Biochemist: What surface does this nanobody cover on its target, the PepSY domain-containing protein from Paenibacillus?

Structural biologist: A face made of strands and their neighboring loops, with both hydrophobic and polar side chains. All the structures and binding changes we discuss are computed, not measured.

Biochemist: Here are the sequences, each numbered sequentially, with no antibody scheme.

Target: MSELRKEVTEEEVKQIALQHIAQNPSNTFNYHFMSINKSINRYPCWSVIFETRTFNGDLVDGPLVLGIDEYGEIIFIG

Starting nanobody: QVQLQESGGGLVQPGGSLRLSCAASGTDISKSYLGWYRQAPGKERELVASISNDDIPRYAESVEGRFTISRDNVKNTLYLQMNSLKPEDTAMYYCRDFFEMSWGQGTQVTVSS

A model of the two together, with the target as the first chain:
């Protein structure tokens, strides 16, 4: 029986992104999940948007974008 | 192919106003997450304003109350209304589509007496 490669769901993508944030914390910012989207315009990929805030909650810099492909691989950080 | 093109920059006196435009093609910006950045010579590029896919705007402290981000879904264009301009606002201004991970080429704003 051939093995089919499963595409990730929106919820799985969100968890992958949150795990990345937890594993790559900032010394000066907190990251706050804002939005998630799947684009098909250039290539199929998910984008997960995080606001960056000081520990006092003030919006600074950012937002941070994680690009995640259909199979859950992070392909863009910026 | 997603493309973003800024326009509307120029030379303006302190206290003046400009409206920047970012025309998008290859994507529908009506539900996208968008922003304006600026970069002055010798400085890092910094966020000026963003507008979420739910139309929630955010502003850098240095421009809050003076700048307004908006979009026109019919024209597929993002705007930045800049009022009460100061010399410190002099920079190259770029639009960004966060969902498409795309940048425009920039438009120069120069505030000088």
């Amino acid at each position: 029986m051939s093995e089919l490669r499963k595409e990730v769901t929106e919820e799985e993508v969100k968890q992958i992104a949150l795990q990345h944030i937890a594993q790559n914390p900032s010394n000066t910012f907190n990251y706050h999940f804002m939005s998630i989207n799947k684009s098909i315009n250039r290539y199929p990929c998910w984008s997960v948007i995080f606001e960056t805030r000081t520990f006092n909650g003030d919006l600074v810099d950012g937002p941070l974008v994680l690009g995640i492909d259909e199979y859950g691989e992070i392909i863009f950080i910026g | 192919q997603v493309q973003l093109q800024e326009s509307g920059g120029g030379l303006v006196q302190p206290g003046g106003s400009l409206r920047l435009s970012c025309a998008a093609s290859g994507t529908d910006i009506s539900k996208s997450y968008l922003g304006w950045y600026r970069q002055a010579p010798g400085k890092e590029r910094e966020l000026v304003a963003s507008i979420s896919n739910d139309d929630i705007p955010r502003y850098a402290e240095s421009v809050e109350g003076r700048f307004t981000i908006s979009r026109d879904n019919v024209k597929n264009t993002l705007y930045l209304q800049m009022n009460s301009l100061k010399p410190e606002d002099t920079a190259m201004y770029y639009c960004r589509d966060f969902f498409e991970m795309s940048w425009g080429q920039g438009t120069q704003v120069t505030v000088s007496s």

Each step alters the incumbent, the best design so far. Is T27Q, in CDR1, likely to make the binder stickier?

Structural biologist: No, likely less sticky. The binder's Thr27 hydrogen-bonds to Asn41 in a target loop, while glutamine finds no lasting partner. It can form such bonds too, but its longer, floppier side chain probably misplaces the polar group.

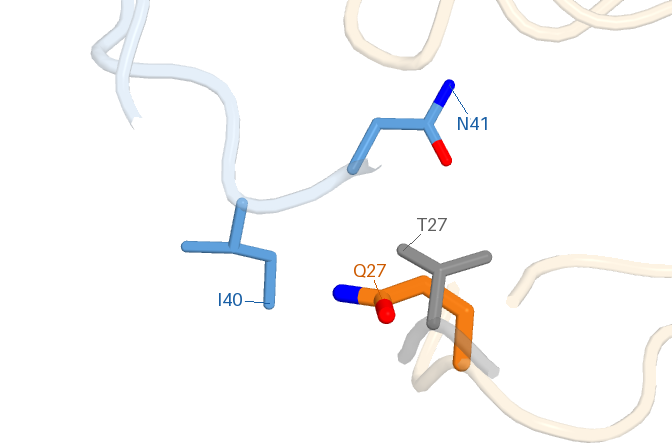
T27Q beside the target's Ile40 and Asn41, with the old side chain gray, the new one orange and target residues blue. Each close-up shows one of several predicted models, with close polar atoms joined by dashes; the discussion ignores those that don't recur across predictions.

Biochemist: Does Y33D, also in CDR1, improve binding?

Structural biologist: No, predicted binding is far worse. The binder's Tyr33 lies against the target's Met34, Ser35 and Ile49, and with aspartate there is no reliable docked structure. A short, charged group is presumably a poor substitute for a broad ring on this largely nonpolar patch.

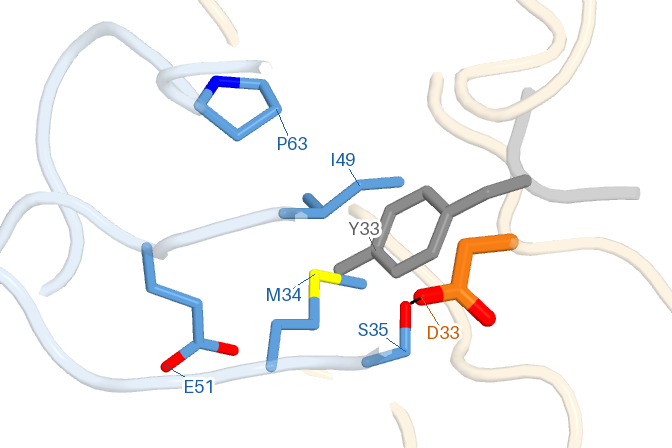
Y33D with the target's Met34, Ser35 and Ile49.

Biochemist: After E100D, in CDR3, does the binder bind more or less avidly?

Structural biologist: Less avidly, the model suggests. The binder's Glu100 hydrogen-bonds to the target's Ser39 and Asn41 and also rests against Asn41. Aspartate keeps only the Ser39 bond. The charge is unchanged, so the missing methylene, and the reach it provides, seems to matter.

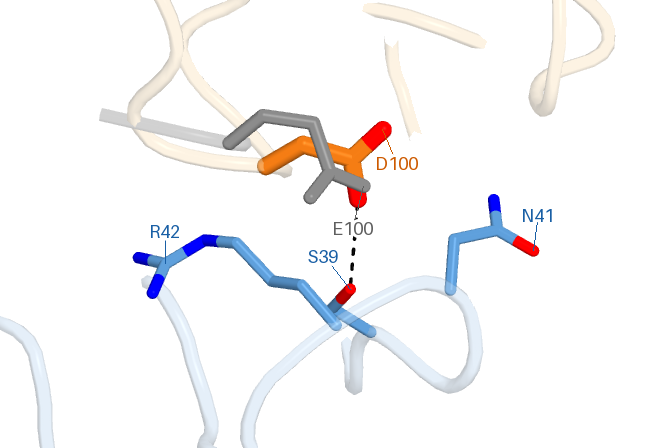
E100D with the target's Ser39, Asn41 and Arg42.

Biochemist: Does T27Y, in CDR1, make this a better binder?

Structural biologist: Yes, it is predicted to. Tyrosine trades threonine's hydrogen bond to the target's Asn41 for packing against the same residue. A flat ring can cover an amide, which may be worth more than an exposed bond competing with water. Tyr27 joins the incumbent.

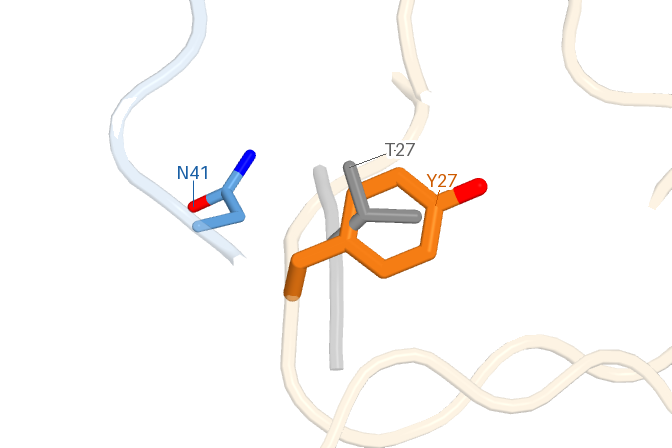
T27Y beside the target's Asn41.

Biochemist: Are R58Q in CDR2 and F98N in CDR3 together likely to make it stickier?

Structural biologist: No, likely far less sticky. The binder's Arg58 forms a salt bridge with the target's Glu51, though it sits near the like-charged Arg53. Glutamine hydrogen-bonds to both and still packs on the target's Leu59. The binder's Phe98 covers the target's Pro63 and Val65, whereas asparagine keeps only Val65. The binder's Leu47 gains contact with the target's Asp61. Losing either the salt bridge or the hydrophobic cover could explain the drop.

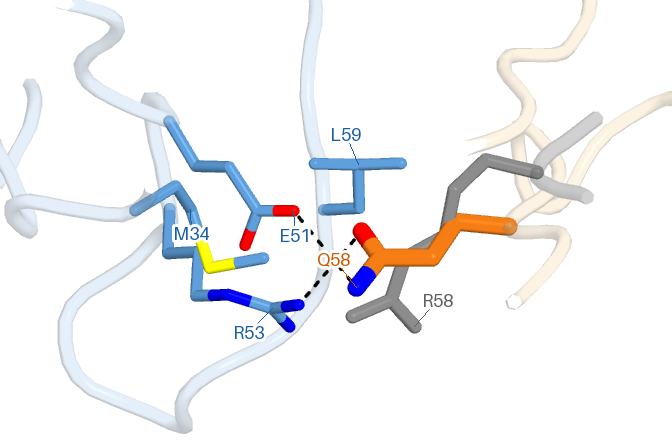
R58Q with the target's Glu51, Arg53 and Leu59.

Biochemist: Does S52T, in CDR2, improve binding?

Structural biologist: Yes, in the prediction. The binder's Ser52 has no persistent contact, while threonine just grazes the target's Met34. The added methyl may fill a little space or steady the loop, though so faint a contact hardly explains the gain. Thr52 is carried forward.

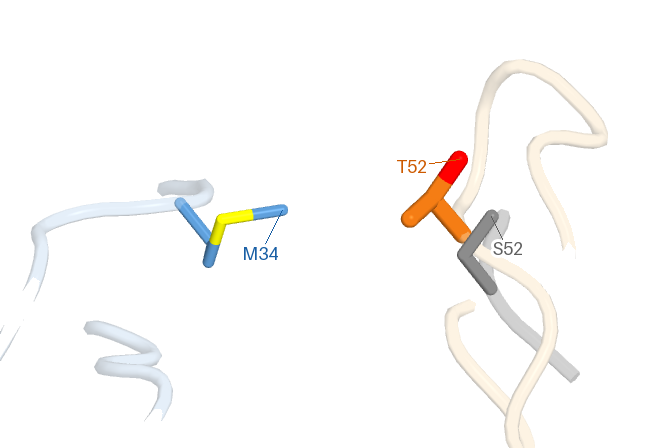
S52T beside the target's Met34.

Biochemist: After M101R, in CDR3, does it bind more or less avidly?

Structural biologist: Less avidly, as modelled. The binder's Met101 nestles against the target's Val65, Gly67 and Phe76. Arginine keeps Val65 and Phe76, packs on the target's Pro44, and hydrogen-bonds to that proline's backbone and to Ser47. But it brings positive charge near the target's Arg42. The binder also loses Val2's contact with Arg42, and both Tyr27's packing and Glu100's bond with Asn41. Repulsion may be unsettling that whole loop contact.

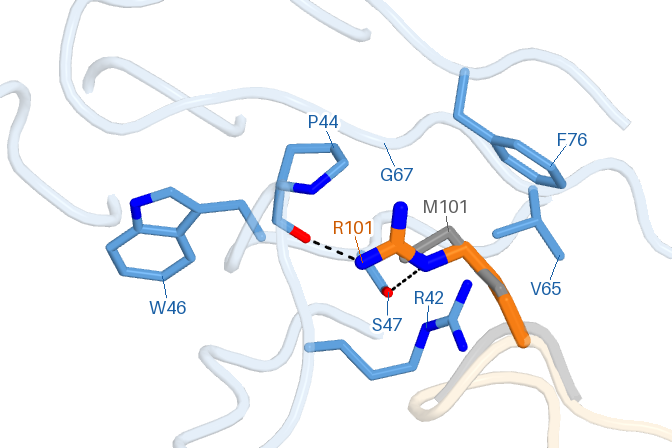
M101R with the target's Arg42, Pro44, Ser47, Val65, Gly67 and Phe76.

Biochemist: Does R58T in CDR2, with S102F in CDR3, make a better binder?

Structural biologist: No, a worse one, by prediction. Thr58 gives up the salt bridge to the target's Glu51 and only brushes Leu59. Phe102 packs against the target's Arg42, where serine made a hydrogen bond. The binder's Arg96 gains a bond to the backbone of the target's Gly78, but its Tyr33 and Asn53 both let go of the target's Ser35. The lost polar pairings may be the cost, though neither swap can be singled out.

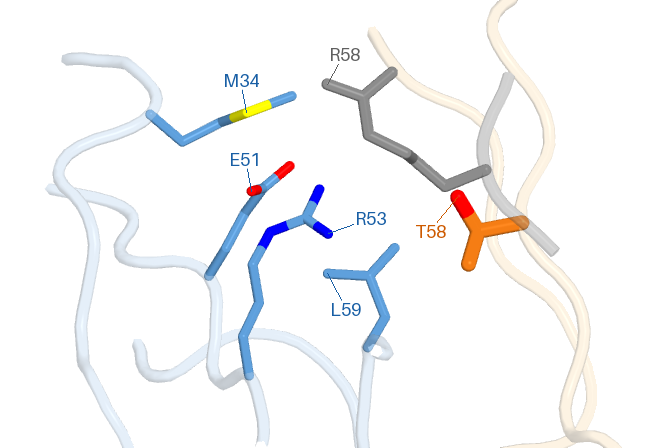
R58T with the target's Glu51, Arg53 and Leu59.

Biochemist: Is F99P, in CDR3, likely to make it stickier?

Structural biologist: No, likely far less sticky. The binder's Phe99 rests on the target's Ser35, Asn37 and Ile49, and its backbone hydrogen-bonds to Ser47. With proline, the model cannot place the binder confidently. Proline removes the aromatic ring, lacks a backbone NH and restricts the loop, and any of these could contribute.

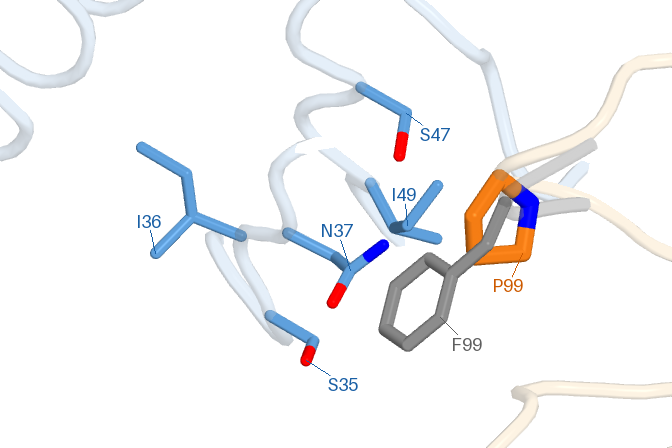
F99P laid onto the earlier design's pose, with the target's Ser35, Asn37, Ser47 and Ile49.

Biochemist: Does T52F, in CDR2, improve binding?

Structural biologist: No, it is expected to make binding worse. Phenylalanine packs properly on the target's Met34, which threonine only skims, but the binder's Tyr33 and Asn53 lose their hold on the target's Ser35. The bulky ring probably displaces its neighbors, costing more than it gains.

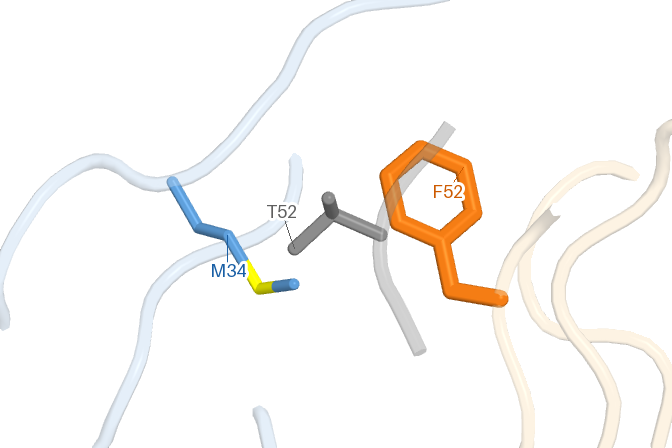
T52F beside the target's Met34.

Biochemist: After T52P, at the same position, does it bind more or less avidly?

Structural biologist: Apparently neither; predicted binding looks unchanged. Proline touches the target's Met34 as lightly as threonine does. That suggests the hydroxyl is dispensable, and that a compact residue a little larger than serine suits the spot. The incumbent keeps Thr52.

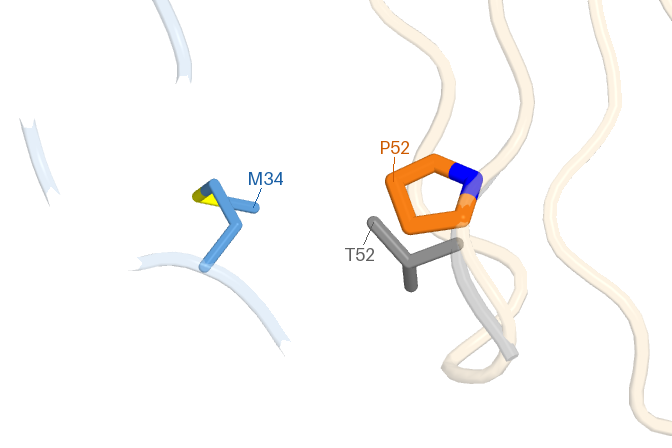
T52P beside the target's Met34.

Biochemist: Does F98A, in CDR3, make a better binder?

Structural biologist: No, a far worse one in the model. Phenylalanine's packing on the target's Pro63 and Val65 dwindles to glancing contacts with those residues and Ile49. A new bond from the binder's Arg96 to the Pro63 backbone does not compensate. This hydrophobic patch seems to need more than a methyl to cover it.

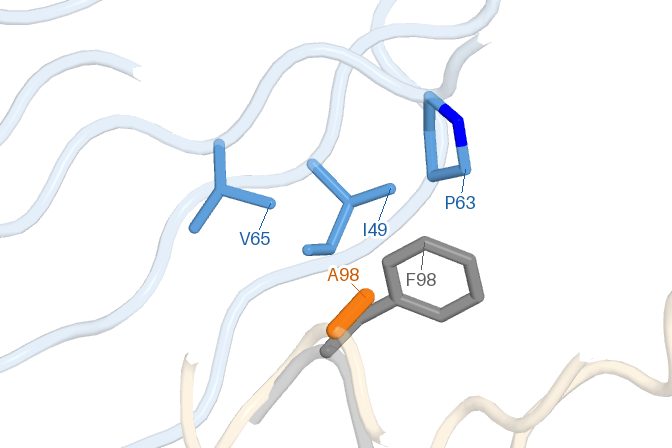
F98A with the target's Ile49, Pro63 and Val65.

Biochemist: Are F98V and E100Q, both in CDR3, likely to make it stickier?

Structural biologist: No, likely far less sticky, and no dependable pose emerges. Valine may be too short to replace phenylalanine on the target's Pro63 and Val65. Glutamine has glutamate's length but no charge, which could weaken the bonds to the target's Ser39 and Asn41. Their shares of the loss are unknown.

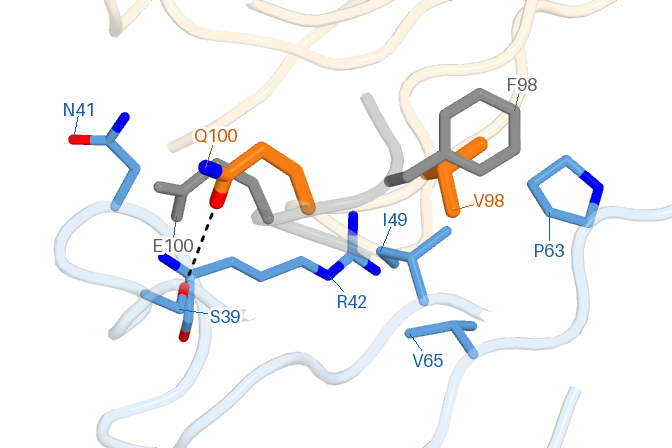
F98V and E100Q with the target's Ser39, Asn41, Pro63 and Val65.

Biochemist: Does Y59M in CDR2, with F99Y in CDR3, improve binding?

Structural biologist: No, computed binding is worse. The binder's position 59 makes no steady contact with either side chain. Tyr99 retains phenylalanine's packing and hydrogen-bonds to the target's Ser35, but the backbone bond to Ser47 disappears, as do the Ser35 contacts of the binder's Tyr33 and Asn53. The new hydroxyl may compete with them, although an indirect effect of Met59 remains possible.

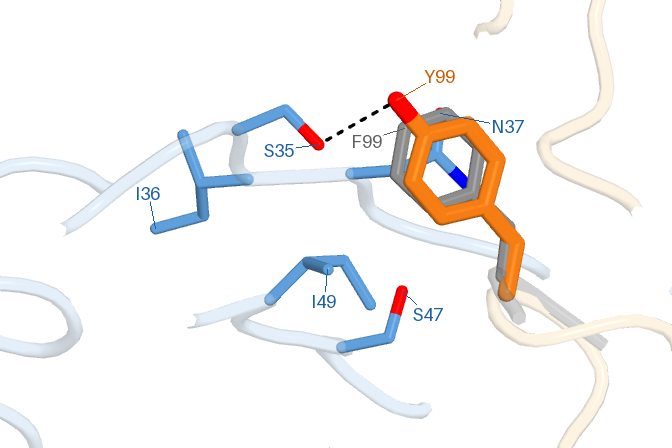
F99Y with the target's Ser35, Asn37, Ser47 and Ile49.

Biochemist: After R96G and F98N, both in CDR3, does it bind more or less avidly?

Structural biologist: Much less avidly, the model indicates. The binder's Arg96 lightly touches the target's Pro63, Val65, Phe76 and Gly78, and glycine loses all of that. Asn98 again holds Val65 without Pro63, while the binder's Trp103 picks up the target's Phe76. A polar residue on that hydrophobic patch is a plausible culprit, but glycine could also loosen the loop.

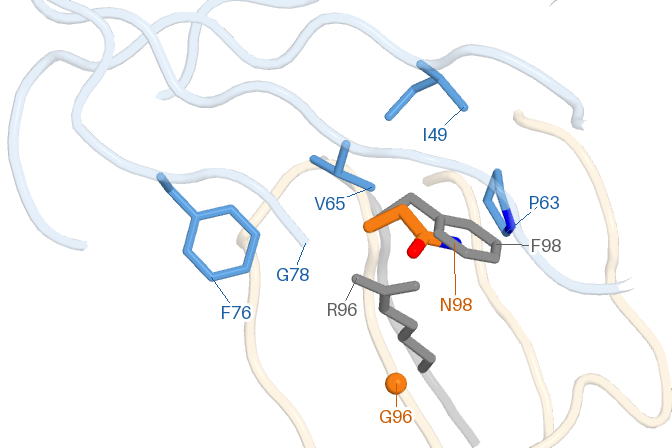
R96G and F98N with the target's Pro63, Val65, Phe76 and Gly78.

Biochemist: Does Y33L in CDR1, with R96G in CDR3, make a better binder?

Structural biologist: No, it is predicted to be far worse, with no trustworthy placement on the target. The swaps remove the tyrosine ring from the target's Ser35 and Ile49, along with arginine's light contacts. Leucine may lack the necessary breadth, but Gly96 also appears in the previous step, so the blame stays open.

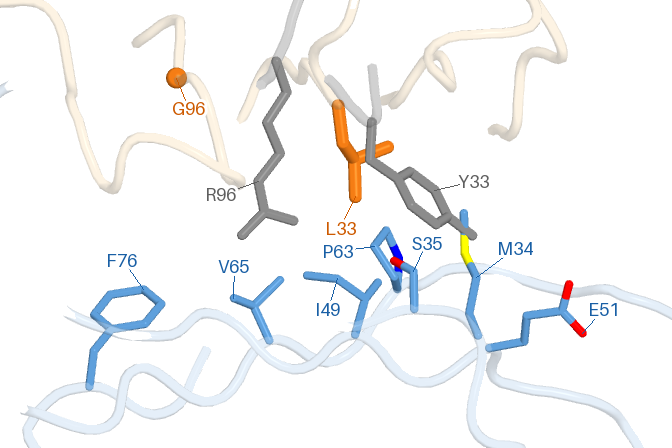
Y33L and R96G with the target's Ser35, Ile49, Pro63, Val65 and Phe76.

Biochemist: Are F98L and S102T, both in CDR3, likely to make it stickier?

Structural biologist: Yes, likely stickier. Leu98 keeps phenylalanine's packing on the target's Pro63 and Val65 and adds Ile49. Thr102 preserves serine's hydrogen bond to the target's Arg42. The binder's Leu47 takes over from its Arg58 in packing on the target's Leu59. Leucine may fit the patch more snugly while still reaching across it, but the gain belongs to the pair, and both swaps are kept.

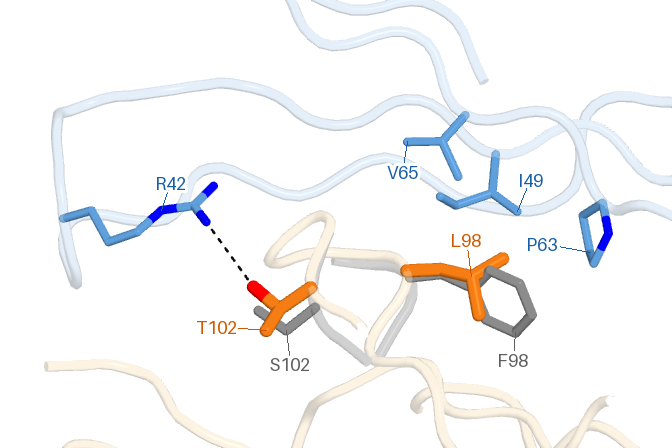
F98L and S102T with the target's Arg42, Ile49, Pro63 and Val65.

Biochemist: Which design comes out best overall?

Structural biologist: The one carrying T27Y, S52T, F98L and S102T. It is predicted to bind far better than the start, with a confidently modelled interface, although Tyr27 no longer shows a steady contact there.

Its sequence is: QVQLQESGGGLVQPGGSLRLSCAASGYDISKSYLGWYRQAPGKERELVASITNDDIPRYAESVEGRFTISRDNVKNTLYLQMNSLKPEDTAMYYCRDLFEMTWGQGTQVTVSS

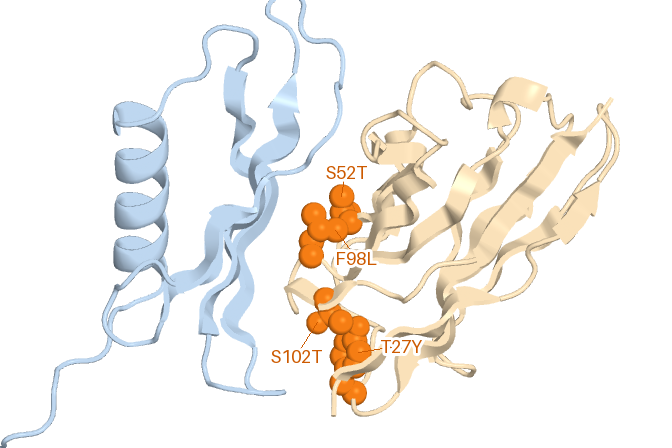
The whole final complex, with the target pale blue, the binder pale orange and the side chains that differ from the start as orange spheres.

Biochemist: So what does this target want from a binder?

Structural biologist: The predictions favor hydrophobic cover over its strands. On the binder, that means tyrosine at 33 and phenylalanine at 99 over the target's Ser35 and Ile49, leucine or phenylalanine at 98 over Pro63 and Val65, and methionine at 101 against Val65 and Phe76.

Around that core, they favor glutamate at 100 reaching the target's Ser39 and Asn41, and tyrosine at 27, with a compact residue such as threonine at 52. The best design also keeps a small hydroxyl at 102 for the target's Arg42, arginine at 58 for Glu51 and arginine at 96, though those positions change only in paired swaps.

They disfavor small or polar residues at 98, aspartate at 33 or 100, proline at 99, positive charge at 101 and a bulky ring at 52. New contacts tend not to pay when they come at the expense of the binder's hold on the target's Ser35 or Asn41.